Substitutions in a minibinder against CheD

The target was the probable chemoreceptor glutamine deamidase CheD from Eubacteriales.

Target sequence: MNSCQLRPNHLALGSHEDIFIVRALGSGIVVCLYDEALKTGGMAYTLFPDSRKAKESNPEDRLKYVDTALEALLEGLLEKGARLERLWAKVIGGAKIFRFADKLENGDIGKQNIEAARRWLREKAIPIKAEDTGDSFGRTVYFYLKTGKAEISAVNNYKYNL

Starting minibinder sequence: SLSEEEQEILIEAAVAIANQFLAFLDYNGASPEERRKLIDEFLELLREKFPDNPKLIEEVEKVFQ

A model of the two together, with the target as the first chain:
Amino acid sequence: MNSCQLRPNHLALGSHEDIFIVRALGSGIVVCLYDEALKTGGMAYTLFPDSRKAKESNPEDRLKYVDTALEALLEGLLEKGARLERLWAKVIGGAKIFRFADKLENGDIGKQNIEAARRWLREKAIPIKAEDTGDSFGRTVYFYLKTGKAEISAVNNYKYNL
Amino acid sequence: SLSEEEQEILIEAAVAIANQFLAFLDYNGASPEERRKLIDEFLELLREKFPDNPKLIEEVEKVFQ
Repeated sequence: MNSCQLRPNHLALGSHEDIFIVRALGSGIVVCLYDEALKTGGMAYTLFPDSRKAKESNPEDRLKYVDTALEALLEGLLEKGARLERLWAKVIGGAKIFRFADKLENGDIGKQNIEAARRWLREKAIPIKAEDTGDSFGRTVYFYLKTGKAEISAVNNYKYNL
Repeated sequence: SLSEEEQEILIEAAVAIANQFLAFLDYNGASPEERRKLIDEFLELLREKFPDNPKLIEEVEKVFQ
């Protein structure tokens, strides 16, 4: 059993006994893609929705943004033999964590991440099999590559309220 | 009360959220003054939420240094 915890702005591809883990998922978004026939999939964990709206110093990092990170994830899966027409997705995250920062232009980044993921998936005609998005609590995600199962715990499953 | 393991998990989560907050401020292009104000507000809310957990606050403060 190979487990890997992803940091923000990373992706991973896998199969078999691989387990991808994201802890303390707040306003960022996790998108899992899975090919049932190949039993192969991947996960992208990104913080920001759109490379064109970035005001930060290095906007060219593909994995920081939903649009470019999901493109990279798809490219990697296709290279491994996955087929676009067989993929489904699971979308997790996009919580509103930083309410005190609503005055900033991109204050509800979680909502923007959810919409960016939905839009990209719709444009690729990849169906969303399951979604656990929004609200105002953090999540931990386990993605089991053997089955494509996503197991999600809210912060309170650690007996803590963040 | 929290077990040692539960305390470590909570601190790791808080530190991760703090780092995501810094990235969020950078994404929004926050000025140095605005950045400082919002970090102070984050810490104030964290102290309010975890008044009996000074170790957690200390670890998060290190993120902002």

Nothing was measured in the laboratory; all structures and effects on binding were predicted by a model.

The first mutant carried I9Q/Y27N in the binder's first helix. Ile9 had no persistent partner, whereas Tyr27 lay against target Phe48, Pro49, Ala54, Tyr65, Asn106 and Ile109 and shared a backbone hydrogen bond with target Lys55. The pair was predicted to lower affinity, so the starting design remained the running best. The mutant could not be placed reliably on the target. Loss of the aromatic ring was the likely cause, although the substitutions were not tested separately.

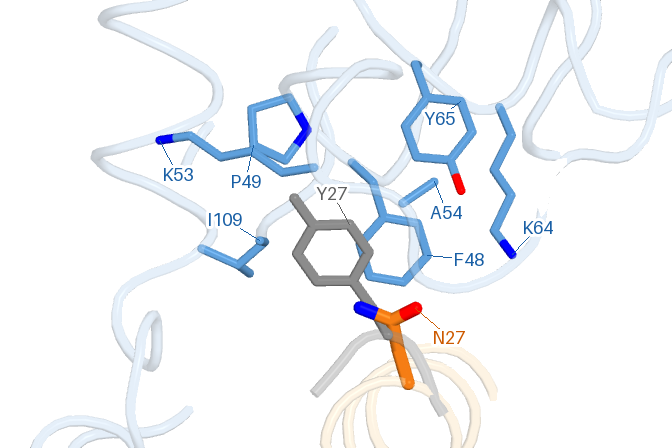
Y27N near target Phe48, Pro49, Tyr65 and Ile109, with the old side chain gray, the new one orange and target residues blue. Here and below, any dashes link polar atoms that lie close in one sampled model; the text counts only contacts that most of the models share.

Q7N shortened a first-helix glutamine that made no lasting contact with CheD. Compared with the running best, the computed outcome was flat for binding, and the substitution was not kept. Asn7 found no partner either, which suggested that the length of this amide mattered little.

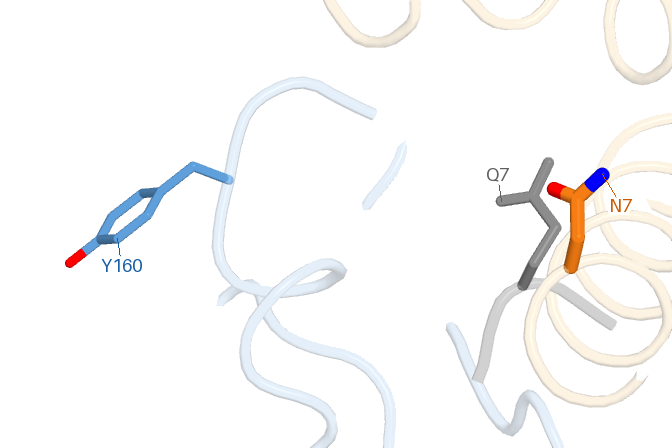
Q7N, shown with target Tyr160.

N28W/K49L altered both binder helices. Asn28, in the first, rested against target Leu104 and Asn106 and hydrogen-bonded to the latter's backbone; Lys49, in the second, had no regular contact. This mutant was predicted to bind more loosely than the running best, and its bound arrangement was uncertain. Tryptophan may have been too bulky to replace a small amide beside the target loop, but an effect of K49L could not be excluded.

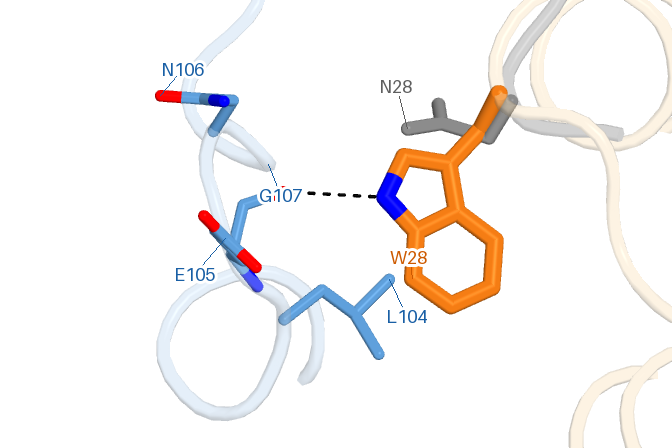
N28W beside target Leu104, Glu105, Asn106 and Gly107.

L10V trimmed a first-helix leucine that only grazed target Tyr160. The prediction flagged it as probably indistinguishable from the running best, and leucine stayed. Val10 made no sustained contact, while binder Tyr27 gained a hydrogen bond to the backbone of target Asp50. Neither difference appeared to count for much.

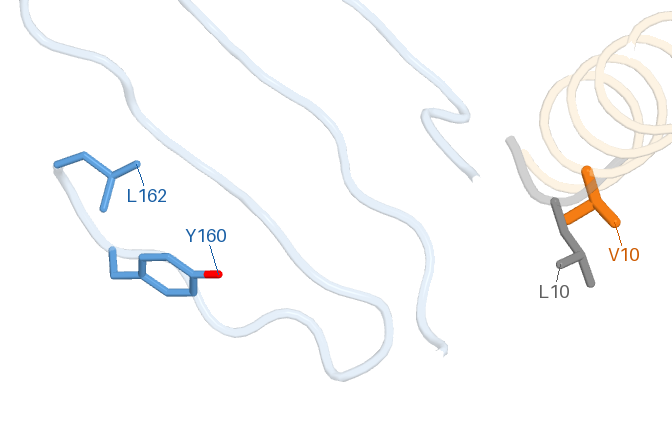
L10V with target Tyr160 and Leu162.

E6K reversed the charge of a first-helix glutamate that did not engage the target. The call for predicted binding was flat, and the running best stood. Lys6 was equally unengaged, so the charge probably lay too far from CheD to matter.

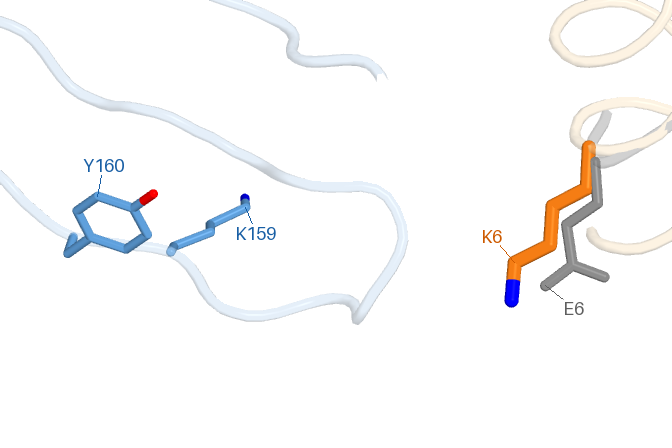
E6K, shown with target Lys159 and Tyr160.

A13D put a carboxylate on the first helix, where alanine had brushed target Ala24. Against the target, this form was predicted to perform better than the running best, and it was carried forward. Asp13 settled against Ala24 and formed a salt bridge with target Arg23. That pairing of opposite charges, unavailable to a methyl group, most likely explained the gain.

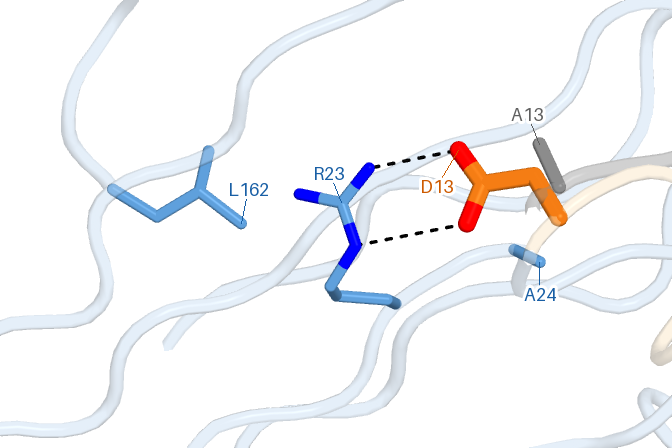
A13D with target Arg23, Ala24 and Leu162.

D13Q/D26E replaced two first-helix aspartates: Asp13, the partner of target Arg23 and Ala24, and Asp26, which lay against target Glu56 and shared a backbone hydrogen bond with it. The prediction classed the mutant as affinity-lowering, and both aspartates were retained. Gln13 had no stable contact, while Glu26 lost the hydrogen bond and brought its negative charge close to Glu56. The missing salt bridge, the repulsion or both could have been responsible.

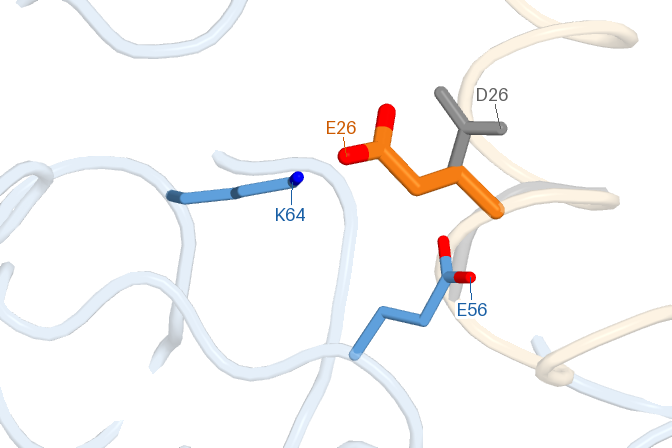
D26E with target Glu56 and Lys64.

F24M/E34Y involved both helices. Phe24, in the first, nestled among target Phe98, Ala101, Leu104, Gly107 and Ile109; Glu34, in the second, just reached Leu104. Relative to the running best, the computed outcome was negative for binding. Met24 kept Phe98 and Ala101 and reached target Phe48, but lost its other partners. Tyr34 leaned on Leu104, and binder Lys37 no longer approached the like charge of target Lys103. A flexible methionine probably filled the site less well than a ring, though its effect was not isolated.

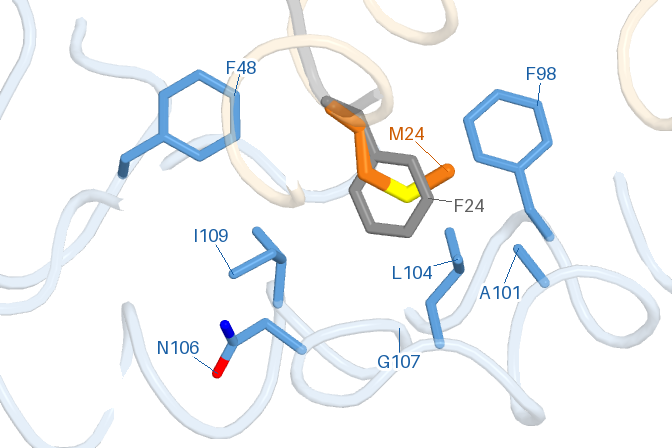
F24M among target Phe48, Phe98, Ala101, Leu104 and Ile109.

F42P replaced a second-helix ring that lay against target Phe98 and Phe100. With this substitution, the binder was expected to hold the target more loosely than the running best did. Pro42 kept only Phe100. Binder Phe24 also lost Phe98, and binder Asp26 lost its backbone bond to target Glu56, although binder Glu12 gained a salt bridge to target Arg23. Proline lacks both an aromatic face and a backbone amide hydrogen, so it probably disturbed the helix as well as the packing.

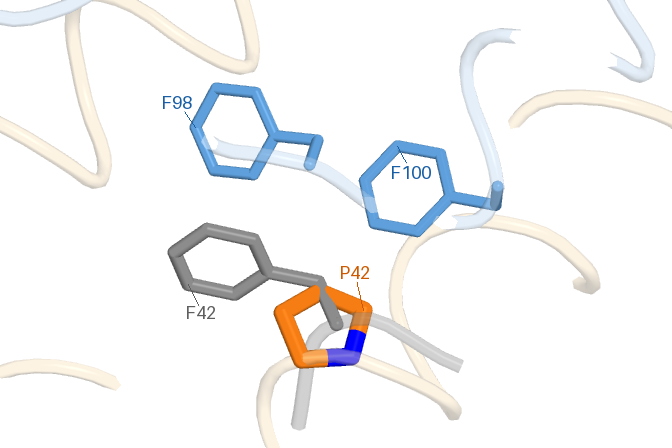
F42P beside target Phe98 and Phe100.

L45Q introduced an amide where a second-helix leucine touched target Phe100. It was flagged as probably no different from the running best in predicted binding, and was not adopted. Gln45 still met Phe100, suggesting that its methylene groups could stand in for leucine. Backbone bonds from binder Asp26 and Tyr27 to target Glu56 and Lys55 disappeared without evident cost.

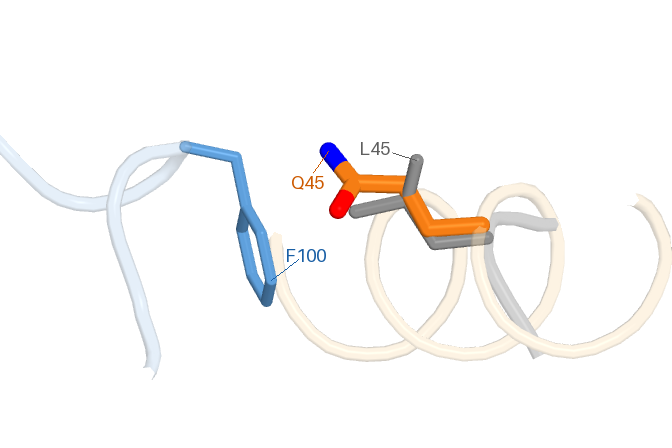
L45Q beside target Phe100.

A16S added a hydroxyl to a first-helix alanine in glancing contact with target Ala24. Here the call was that predicted binding went up, and the mutant became the running best. Ser16 still only skimmed Ala24. Binder Asp13 gained contact with target Tyr160, while binder Gln20 lost target Leu47 and the backbone bonds to target Lys55 and Glu56 lapsed. These contacts did not clearly explain the improvement.

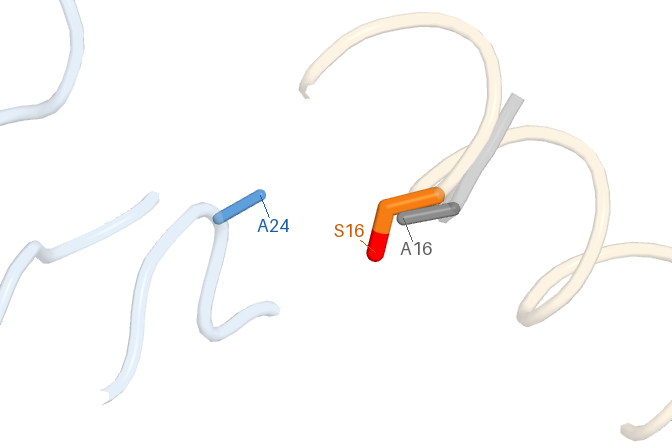
A16S beside target Ala24.

I17Y/F42Y placed a tyrosine in each helix. In the running best, Ile17 touched target Ala24, Ile97, Phe98 and Tyr160, and Phe42 touched target Phe98, Phe100 and Leu162. Against the target, this form was modelled to outperform the running best, and both substitutions were kept. Tyr17 gave up Phe98, held the other partners and added a hydrogen bond to target Asn157; Tyr42 preserved the contacts of phenylalanine. The new bond was a plausible source of the gain, but neither substitution could be credited alone.

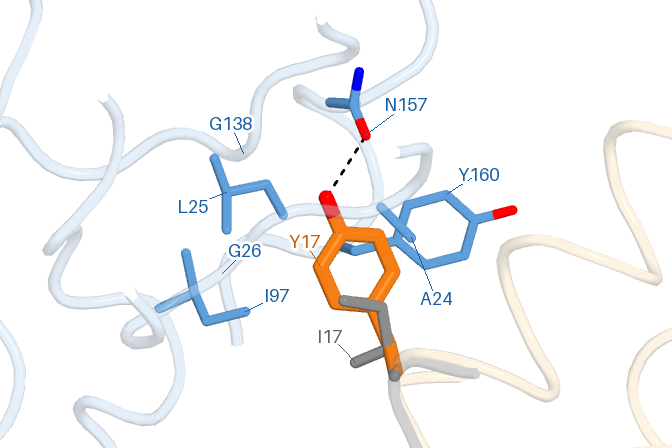
I17Y among target Ala24, Ile97, Asn157 and Tyr160.

D26R/Y42E changed binder Asp26, by then only lightly touching target Glu56, and binder Tyr42, which bore on target Phe98, Phe100 and Leu162. The mutant was predicted to lower affinity greatly. Arg26 merely brushed target Lys55 and Glu56, and Glu42 scarcely reached target Arg99 and Phe100. Binder Leu10, Asp13 and Ala14 all lost hold of target Tyr160. Gains elsewhere, including a salt bridge from binder Glu12 to target Arg23, did not compensate. Exchanging a ring for a charge on a hydrophobic patch seemed the likeliest cause, though D26R may have contributed.

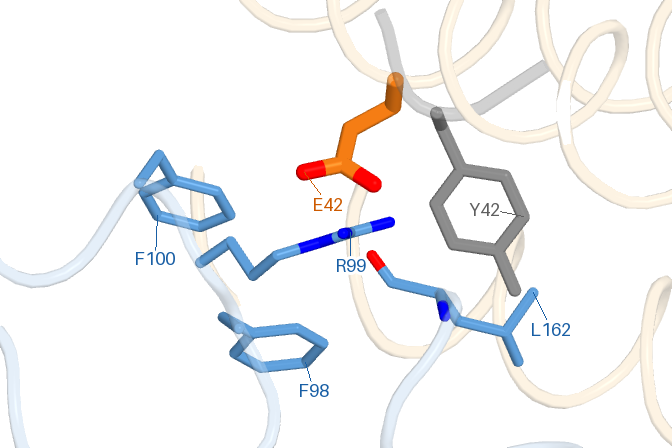
Y42E with target Phe98, Arg99, Phe100 and Leu162.

Y27R/K49L replaced first-helix Tyr27, then resting on target Phe48 and Ile109, and second-helix Lys49, which had come to lie against target Leu162. Beside the running best, the computed outcome was strongly negative for binding. No dependable model of the complex emerged. Arginine probably suited the nonpolar surface poorly, in keeping with the earlier asparagine mutant. However, K49L had also appeared in a mutant predicted to bind less well, and neither position was varied alone.

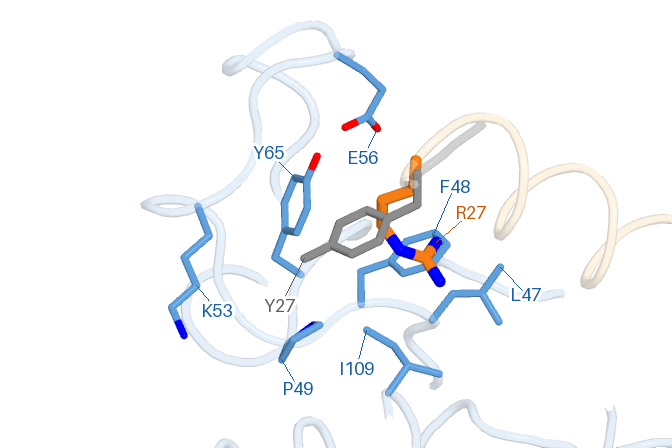
Y27R overlaid on the earlier design's bound position, near target Phe48, Pro49, Tyr65 and Ile109.

E12N removed the charge of a first-helix glutamate in marginal contact with target Gln5. The resulting binder was predicted to bind much like the running best, which stayed in place. Asn12 had no consistent partner, so the position appeared peripheral.

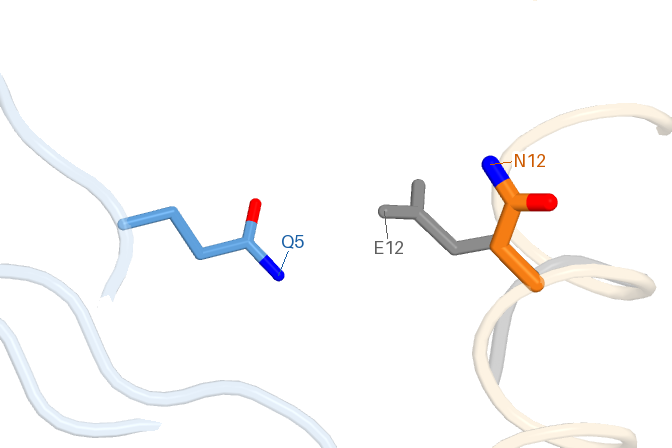
E12N with target Gln5.

E41R reversed the charge of a second-helix glutamate lying against target Phe100. The model flagged it as probably equivalent to the running best, and glutamate was retained. Arg41 also lay against Phe100, and binder Lys49 gained contact with target Lys159. The aliphatic stem common to both side chains presumably mattered more than the charge.

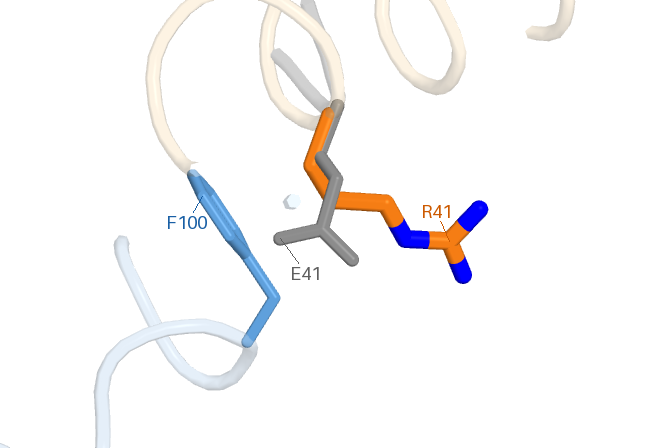
E41R beside target Phe100.

D13Y put a ring in place of the first-helix aspartate that paired with target Arg23 and touched target Ala24 and Tyr160. The call was that predicted binding went down. Tyr13 met target Ala24 and Val155 and hydrogen-bonded to target Thr140, but the salt bridge was gone. Binder Tyr17 also lost target Ile97 and Asn157, and binder Lys49 lost target Leu162. The new contacts apparently could not repay the missing charge pair and the disturbance nearby.

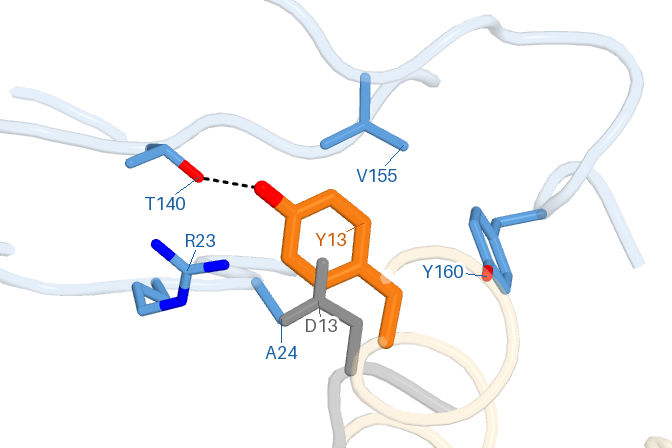
D13Y among target Arg23, Ala24, Thr140, Val155 and Tyr160.

The best design overall was A13D/A16S/I17Y/F42Y, which had a confidently modelled interface and was predicted to bind far better than the starting design.

Final sequence: SLSEEEQEILIEDAVSYANQFLAFLDYNGASPEERRKLIDEYLELLREKFPDNPKLIEEVEKVFQ

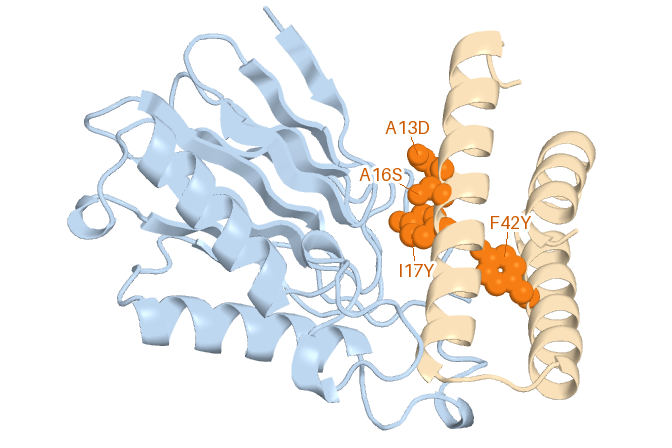
The whole final complex, with the target pale blue, the binder pale orange and side chains that differ from the start as orange spheres.

Taken together, the predictions favored a binder that covered the hydrophobic loop residues of CheD with aromatic side chains. Binder Phe21 and Tyr42 met target Phe98 and Phe100, binder Phe24 spanned target Phe98 and Ile109, and binder Tyr27 lay on target Phe48 and Ile109. Binder Leu38 and Leu45 added nonpolar surface around Phe100.

Beside this core, the favored design had well-placed polar groups: a carboxylate at binder position 13 for target Arg23, Gln20 for the backbone of target Ala24 and Gly26, and Tyr17, introduced together with Tyr42, for target Asn157. Serine was preferred to alanine at binder position 16, for no clear structural reason. Binder positions 6, 7, 10, 12, 41 and 45 tolerated the substitutions tried.

The predictions argued against giving up the acid at binder position 13 or placing proline at 42. On the less direct evidence of paired substitutions, they also disfavored removing the rings at 24, 27 and 42, crowding position 28 with tryptophan, and extending a negative charge from position 26 toward target Glu56.